# Designing an antibody Fv against a YlxR domain protein

The target is a YlxR domain-containing protein from Nitratifractor.

Target sequence: MPVKKYPIRMCIACRNREPQHTLIRIQFESGQVMPYRGFGRSSYICRSCSQDSKRIKQLSKRFRIQEDVLVKLLKECTTDG

Starting Fv, with heavy (H:) and light (L:) chains each numbered sequentially: VH: QVQLVQSGAEVKKPGSSVKVSCKASGGTSSHRFLSWVRQAPGQGLEWMGWIIPFLGTTNYAQKFQGRVIITADESSNTAYMELNSLKSEDTAVYYCAKKLRLYDPSDGTYSYIPLGIWGQGTMVTVSS VL: DIVLTQTPLSLPVSLGDQASISCRSSQSLLHSDGINILHWYLQKPGQSPKLLIYKASNRASGVPDRFSGSGSGTDFTLKISRVEAEDLGVYFCSQYVKPTSLTFGAGTKLELK

Modelled complex:
């Protein structure tokens, strides 16, 4: 099995750096957060931040979406990293 | 394997509305991008819009803005397309299609295809 | 919107012929990472479209190797090395560079002479 090389990316919540495949990958289009669509600029959130209630509150305000919607988005996008 | 099963054919009068359903079956719950595309008899394909069901976020082609409403019910894995103020030129087969993620084991990457899996189509006939 | 122009619109063939279909884009479909965001679909009579070629040159699962896609930027070609009866139908190219605009070529009908 070929081994995929993963670049290092920064979590936009805590700023810690991890291999890309360990991060949750999302995308912004016209100010709206959405799942990665397969190309274009991405943002990343680490698993720790996605499970931290304080970080979720901060991100939901930053993204202008409800907390429960953000939790669902991050769960849906876990395999995109 | 995911299948998209659409509601049955409809005959409508001008000025009325139609609502076509598209149900995903086959186990996977991911409904990240689902599009509606139509095809008038003997003509090409025309994208109408997409929805991200779990967010409710929609985007409509300019031609259909104001006449089309795309919605989704996550609990039933069903999406809907409603087209209002029907005219005879709206006579077409209406398809739902979902994004497909393809894994390439040779390099471990994914490809994302916006219209990878298609429903069977729903004929909507608009006549007086 | 990005316009896709397919030629020819109708392509009469005999079984066993080589067939070639062109798709020209009004704007480059080449992403900065070297990926062409162009896909090909086949719609057989009475059926919904099915993915044939993705990202210009990659065959979808179950697509025979007599189908090949090539091209980059604005000019793309689909070739069938030996046409078989099950290949008859309408071929569409498609692009989705911007999330607000998904467009198709007008289609090329592959039909028997």
């Amino acid at each position: 099995m070929p081994v995929k090389k993963y670049p290092i990316r920064m979590c936009i919540a805590c700023r810690n750096r991890e291999p890309q495949h360990t991060l949750i990958r999302i995308q912004f289009e016209s100010g709206q957060v959405m799942p990665y669509r397969g190309f274009g600029r991405s943002s990343y959130i680490c698993r720790s931040c996605s499970q931290d209630s304080k970080r979720i509150k901060q991100l939901s305000k930053r993204f202008r979406i409800q907390e429960d919607v953000l939790v669902k988005l991050l769960k849906e996008c876990t395999t995109d990293g | 394997q995911v299948q998209l099963v659409q509601s049955g054919a409809e005959v409508k009068k001008p000025g009325s509305s139609v609502k076509v359903s598209c149900k995903a079956s086959g186990g996977t719950s991911s409904h990240r991008f689902l599009s509606w595309v139509r095809q008038a008899p003997g003509q090409g394909l025309e994208w109408m819009g997409w929805i991200i069901p779990f967010l409710g976020t929609t985007n409509y082609a300019q031609k259909f803005q104001g006449r089309v409403i795309i919605t989704a019910d996550e609990s039933s894995n069903t999406a809907y397309m409603e087209l209002n103020s029907l005219k005879s030129e709206d006579t077409a087969v209406y398809y739902c299609a979902k994004k497909l993620r393809l894994y390439d084991p040779s390099d471990g990457t994914y490809s994302y295809i916006p219209l990878g899996i298609w429903g069977q189509g729903t004929m909507v006939t608009v006549s007086s | 919107d990005i316009v896709l122009t397919q030629t020819p619109l109708s392509l009469p063939v005999s079984l066993g012929d080589q067939a070639s279909i062109s798709c020209r884009s009004s704007q480059s479909l080449l992403h900065s990472d070297g990926i062409n965001i162009l896909h090909w679909y086949l719609q057989k009579p009475g059926q919904s479209p099915k993915l044939l070629i993705y990202k210009a040159s990659n065959r979808a699962s179950g697509v025979p190797d007599r189908f090949s896609g090539s091209g980059s930027g604005t000019d793309f070609t689909l070739k069938i090395s030996r046409v078989e009866a099950e290949d008859l139908g309408v071929y569409f190219c498609s692009q989705y560079v911007k999330p607000t605009s998904l467009t198709f070529g007008a289609g090329t009908k592959l039909e028997l002479k």

All structures and binding effects here come from computation, not measurement.

## The heavy-chain loops

Step 1. H:L55I on the target: probable impairment. In CDR-H2, H:Leu55 grazes Val33, Met34, Pro35, Val69 and Leu73 (residues without a prefix are the target's). Isoleucine is equally hydrophobic but branches closer to the backbone, which may fit this spot poorly. The mutant has no reliable pose to inspect, and the starting design remains the incumbent, our best so far.

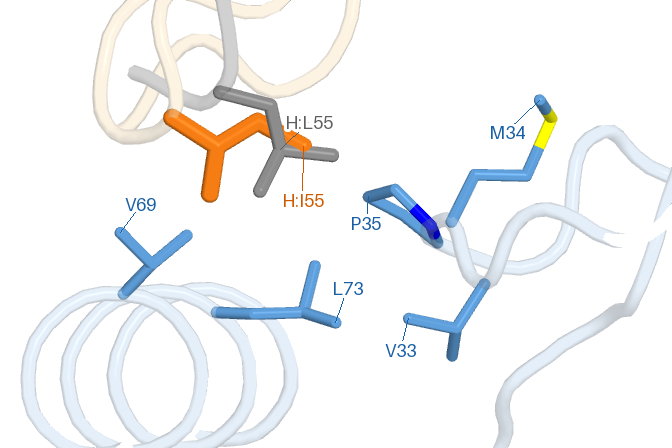
H:L55I beside Met34, Pro35, Val69 and Leu73, with the old side chain gray, the new one orange and target residues blue. Throughout, dashed lines are the polar contacts of just the one model drawn; only those that persist from model to model count as bonds in the text.

Step 2. Within the binder, H:Y112E is predicted to decrease affinity. H:Tyr112, in CDR-H3, lies against the Tyr36–Arg37–Gly38 loop and hydrogen-bonds to Asp80. Glutamate removes the ring and could bring negative charge near that aspartate. Again no trustworthy pose emerges, and the mutation is dropped.

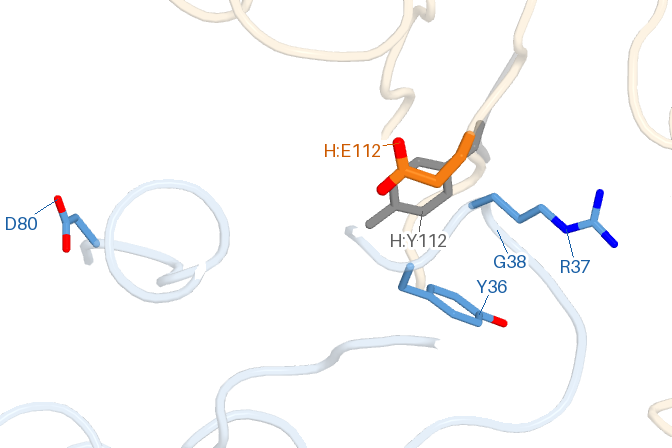
H:Y112E with Tyr36, Arg37, Gly38 and Asp80.

Step 3. Following H:H31N/H:I52L, the target is expected to be bound better than by the incumbent. In CDR-H1, H:His31 had no steady contact, while asparagine brushes Glu76, Thr78 and Thr79. In CDR-H2, H:Leu52 packs against Pro35 and Glu76, where isoleucine met Met34 and Pro35. The pose shifts: H:Phe54 and H:Leu55 gain contacts along the target's helix, while H:Arg32 loses its bonds to Glu76 and Asp80. This step cannot apportion the credit, and both mutations carry forward.

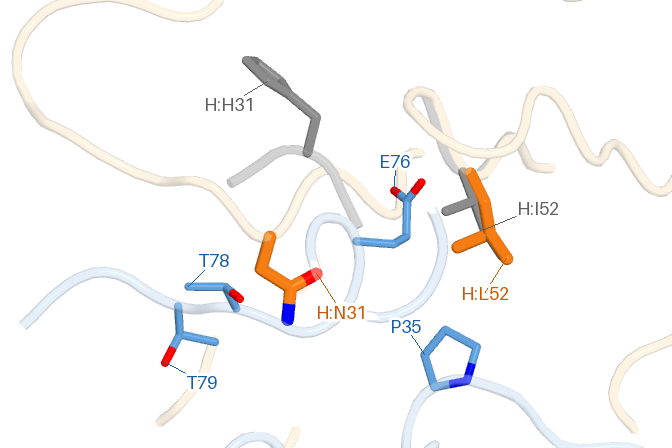
H:H31N/H:I52L near Pro35, Glu76, Thr78 and Thr79, with the old binder laid onto the new pose.

## CDR-L3 and Arg37

Step 4. The predicted effect of L:P99V on binding is null. Valine rests against Arg37 just as proline did, one small nonpolar side chain standing in for another. The incumbent stays.

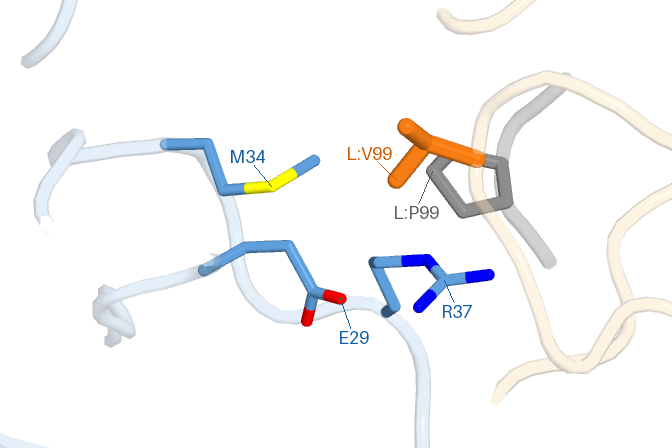
L:P99V with Glu29, Met34 and Arg37.

Step 5. L:T100D on the target: probable wash. Neither threonine nor aspartate makes steady contact, so the new charge has no evident partner. Elsewhere H:Arg32 regains its salt bridge to Asp80, without a net benefit. Threonine is retained.

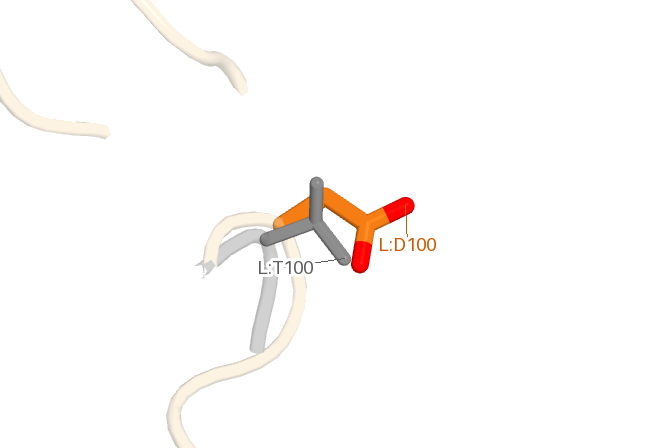
L:T100D, with no target residue near enough to draw.

Step 6. The L:Y96D mutation increases modelled affinity. Both residues hydrogen-bond to Arg37 through their own backbone, so the direct contact does not explain the gain. A negative charge near arginine may help, although no salt bridge appears. Elsewhere H:Arg32 reaches Cys77 and H:Phe33 returns to Pro35, while CDR-H3 gives up contacts with Lys4, Tyr6 and Tyr36. L:Asp96 joins the incumbent.

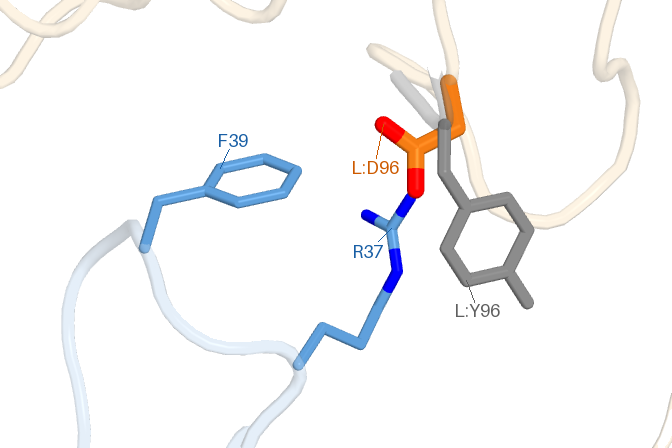
L:Y96D beside Arg37 and Phe39.

## Around the Met34–Gly40 stretch

Step 7. After H:L55Y/L:P99I, predicted binding is far worse than the incumbent's. H:Leu55 packed against Val69 and made a backbone hydrogen bond to Glu76. Tyrosine loses that bond, adds Leu73 and hydrogen-bonds to the Val33 backbone. L:Ile99 adds Met34 to proline's contacts with Glu29 and Arg37, while H:Phe33 leaves Pro35. The extra bulk may disturb the fit, but neither mutation can be singled out. Both are discarded.

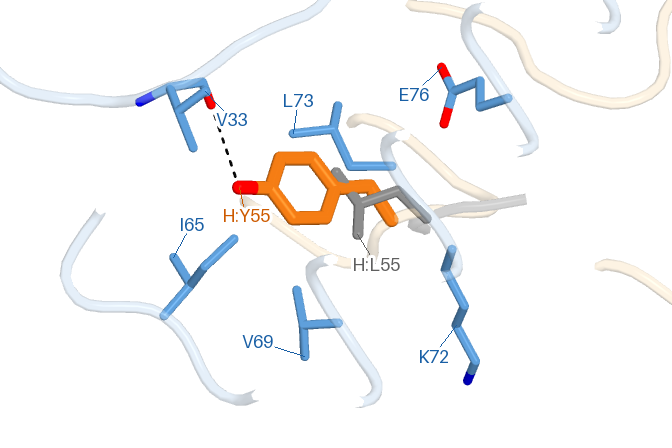
H:L55Y among Val33, Val69, Leu73 and Glu76.

Step 8. The computed effect of H:Y112P is strongly unfavorable. Proline still touches Tyr36, Arg37 and Gly38, but it offers no broad aromatic face and constrains the backbone. It may reshape CDR-H3: H:Tyr103 and H:Tyr110 both lose His21, and H:Lys99 comes close to the like-charged Arg37. Tyrosine stays.

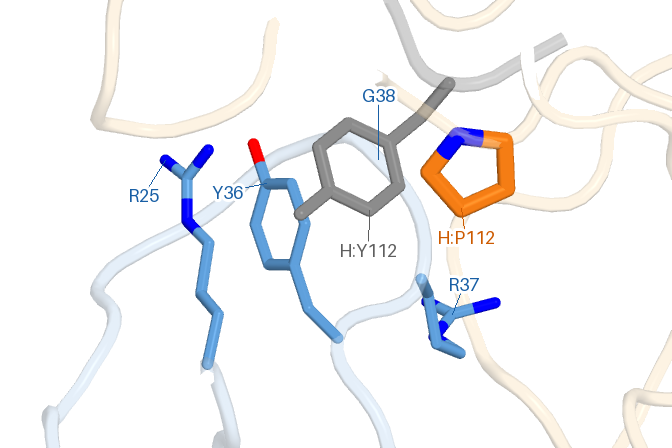
H:Y112P with Arg25, Tyr36, Arg37 and Gly38.

Step 9. H:N31H on the target: probable wash. Asparagine skims Glu76 and Thr79, and the restored histidine skims only Glu76. Since this reversal costs little, H:I52L probably supplied the gain in step 3, though the background has since changed. The incumbent keeps asparagine.

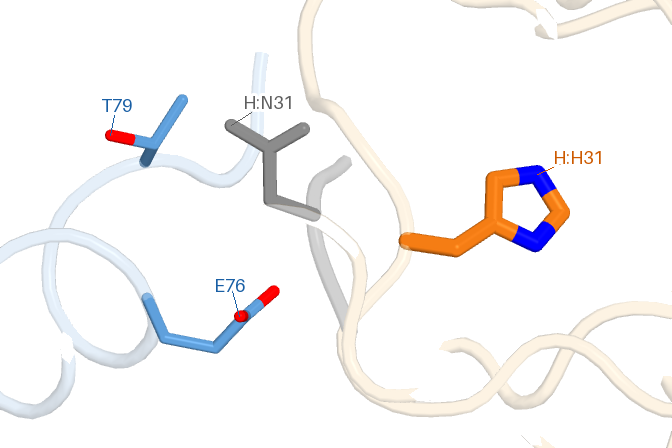
H:N31H near Glu76 and Thr79.

Step 10. In CDR-L1, L:I35T leaves predicted affinity about the same. Isoleucine and threonine both only graze Phe39, so there is probably little hydrophobic burial to lose. L:Asp33 picks up Gly40, and H:Tyr110 loses its hydrogen bond to His21. The mutation is not kept.

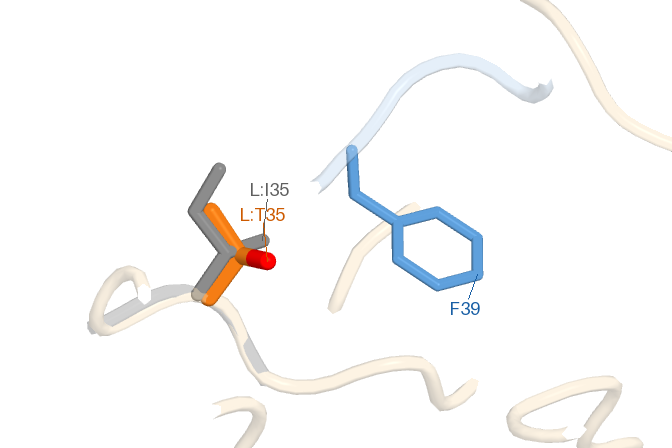
L:I35T beside Phe39.

Step 11. Following L:P99V, the target should be bound better than by the incumbent, according to the prediction. Valine keeps proline's packing against Glu29 and Arg37, adds Met34, and makes a backbone hydrogen bond to Glu29, plausibly using the amide hydrogen that proline lacks. The pose shifts, with H:Arg32 trading Cys77 for a salt bridge to Glu76 and H:Phe33 moving from Pro35 to Met34. The same mutation was neutral in step 4, before L:Y96D, so its value appears to depend on context. It is carried forward.

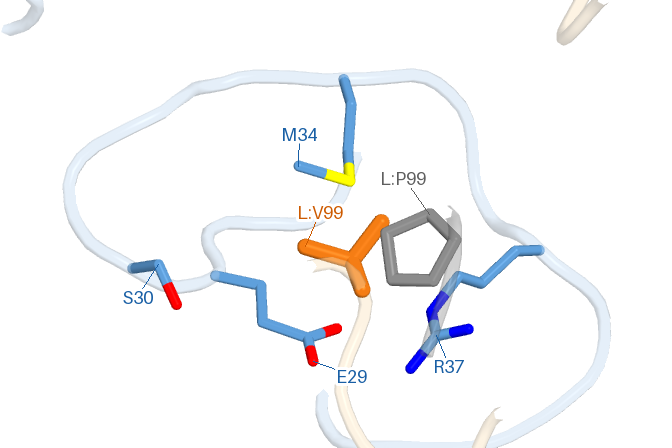
L:P99V with Glu29, Ser30, Met34 and Arg37.

Step 12. The predicted effect of H:Y112E/L:V97A is strongly unfavorable. Glutamate keeps Arg37 and Gly38 but loses tyrosine's packing with Tyr36 and its hydrogen bond to Asp80. In CDR-L3, alanine only brushes Arg37 and Phe39, whereas valine's backbone bonded to Arg37. The pose shifts, and the H:Arg32–Glu76 salt bridge breaks. Neither mutation is retained.

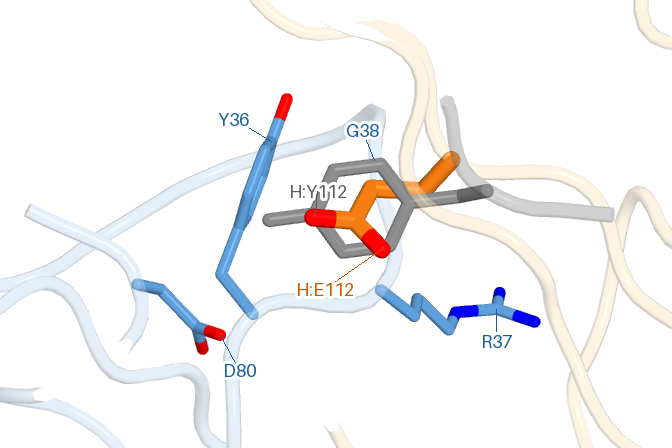
H:Y112E against Tyr36, Arg37, Gly38 and Asp80.

Step 13. H:Y112E alone on the target: probable severe impairment. The same Tyr36 and Asp80 contacts vanish, and H:Leu55 and H:Asn59 lose Leu73 and Gln32, respectively. Glutamate is therefore enough to cause a large drop, though this does not show L:V97A to be harmless. With steps 2 and 8, it suggests that the tyrosine ring matters. The incumbent stands.

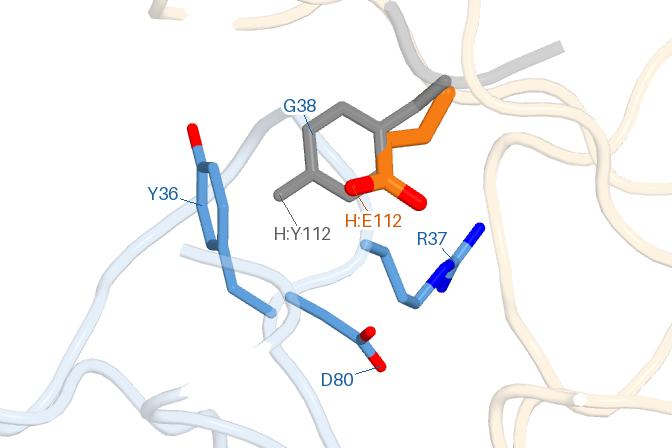
H:Y112E as a single mutation, with Tyr36, Arg37, Gly38 and Asp80.

## The helix and acidic tail

Step 14. Within CDR-H1, H:R32I sharply decreases modelled affinity. Arginine packs against Pro35 and Glu76, hydrogen-bonds to the Glu76 backbone, and forms salt bridges with both Glu76 and Asp80. Isoleucine keeps only Pro35, and H:Arg101 also loses its hydrogen bond to Thr79. A short nonpolar side chain seems a poor match for this acidic patch, so arginine remains.

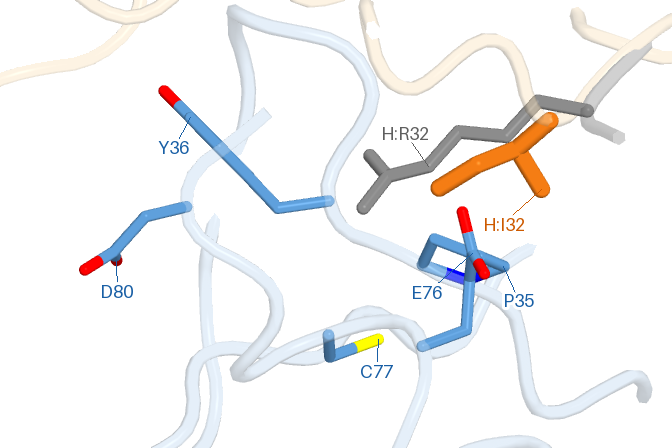
H:R32I with Pro35, Glu76, Cys77 and Asp80.

Step 15. Following H:L55W/H:R101H, the target is predicted to be bound far worse. Tryptophan extends leucine's contacts with Val69 and Leu73 to Met34, Pro35, Lys72 and Glu76, but the pose shifts and H:Phe54 loses Pro35 and Lys72. In CDR-H3, the shorter, mostly uncharged histidine makes no steady contact, forfeiting arginine's hydrogen bond to Thr79 and salt bridge to Asp80. Crowding, lost charge or both could be responsible, and the pair is dropped.

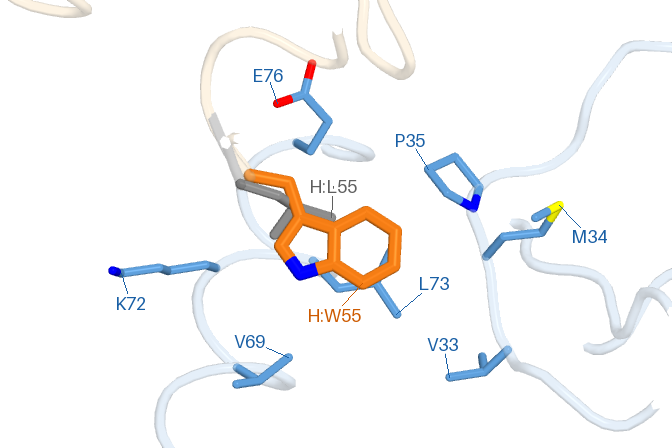
H:L55W near Met34, Pro35, Val69, Lys72, Leu73 and Glu76, with the old binder laid onto the new pose.

## The whole interface

The best design comes from step 11 and carries H:H31N/H:I52L/L:Y96D/L:P99V. It is predicted to bind far better than the starting Fv, with a confidently modelled interface.

Final sequence: VH: QVQLVQSGAEVKKPGSSVKVSCKASGGTSSNRFLSWVRQAPGQGLEWMGWILPFLGTTNYAQKFQGRVIITADESSNTAYMELNSLKSEDTAVYYCAKKLRLYDPSDGTYSYIPLGIWGQGTMVTVSS VL: DIVLTQTPLSLPVSLGDQASISCRSSQSLLHSDGINILHWYLQKPGQSPKLLIYKASNRASGVPDRFSGSGSGTDFTLKISRVEAEDLGVYFCSQDVKVTSLTFGAGTKLELK

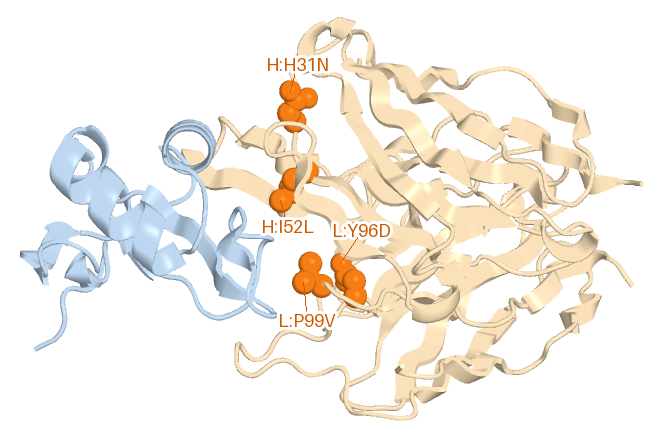
The final complex, with the target pale blue, the binder pale orange and side chains that differ from the start as orange spheres.

The predictions favor positive charge facing the target's Glu76 and Asp80, supplied by H:Arg32 and H:Arg101, although only the former was tested alone. They favor H:Tyr112 across Tyr36–Gly38, with its hydrogen bond to Asp80. Over Met34, Pro35 and the helix, they favor the hydrophobic group of H:Leu52, H:Leu55 and the unmutated H:Phe54. Near Arg37 and Glu29, they favor L:Asp96 together with L:Val99, in a loop that binds largely through its backbone.

The mutations to avoid, on these predictions, are glutamate or proline at H:112 and isoleucine at H:32 or H:55. Large aromatics at H:55 are also suspect, though they were only tried alongside other mutations. The substitutions tested alone at H:31, L:35 and L:100, which have little or no contact with the target, make little predicted difference.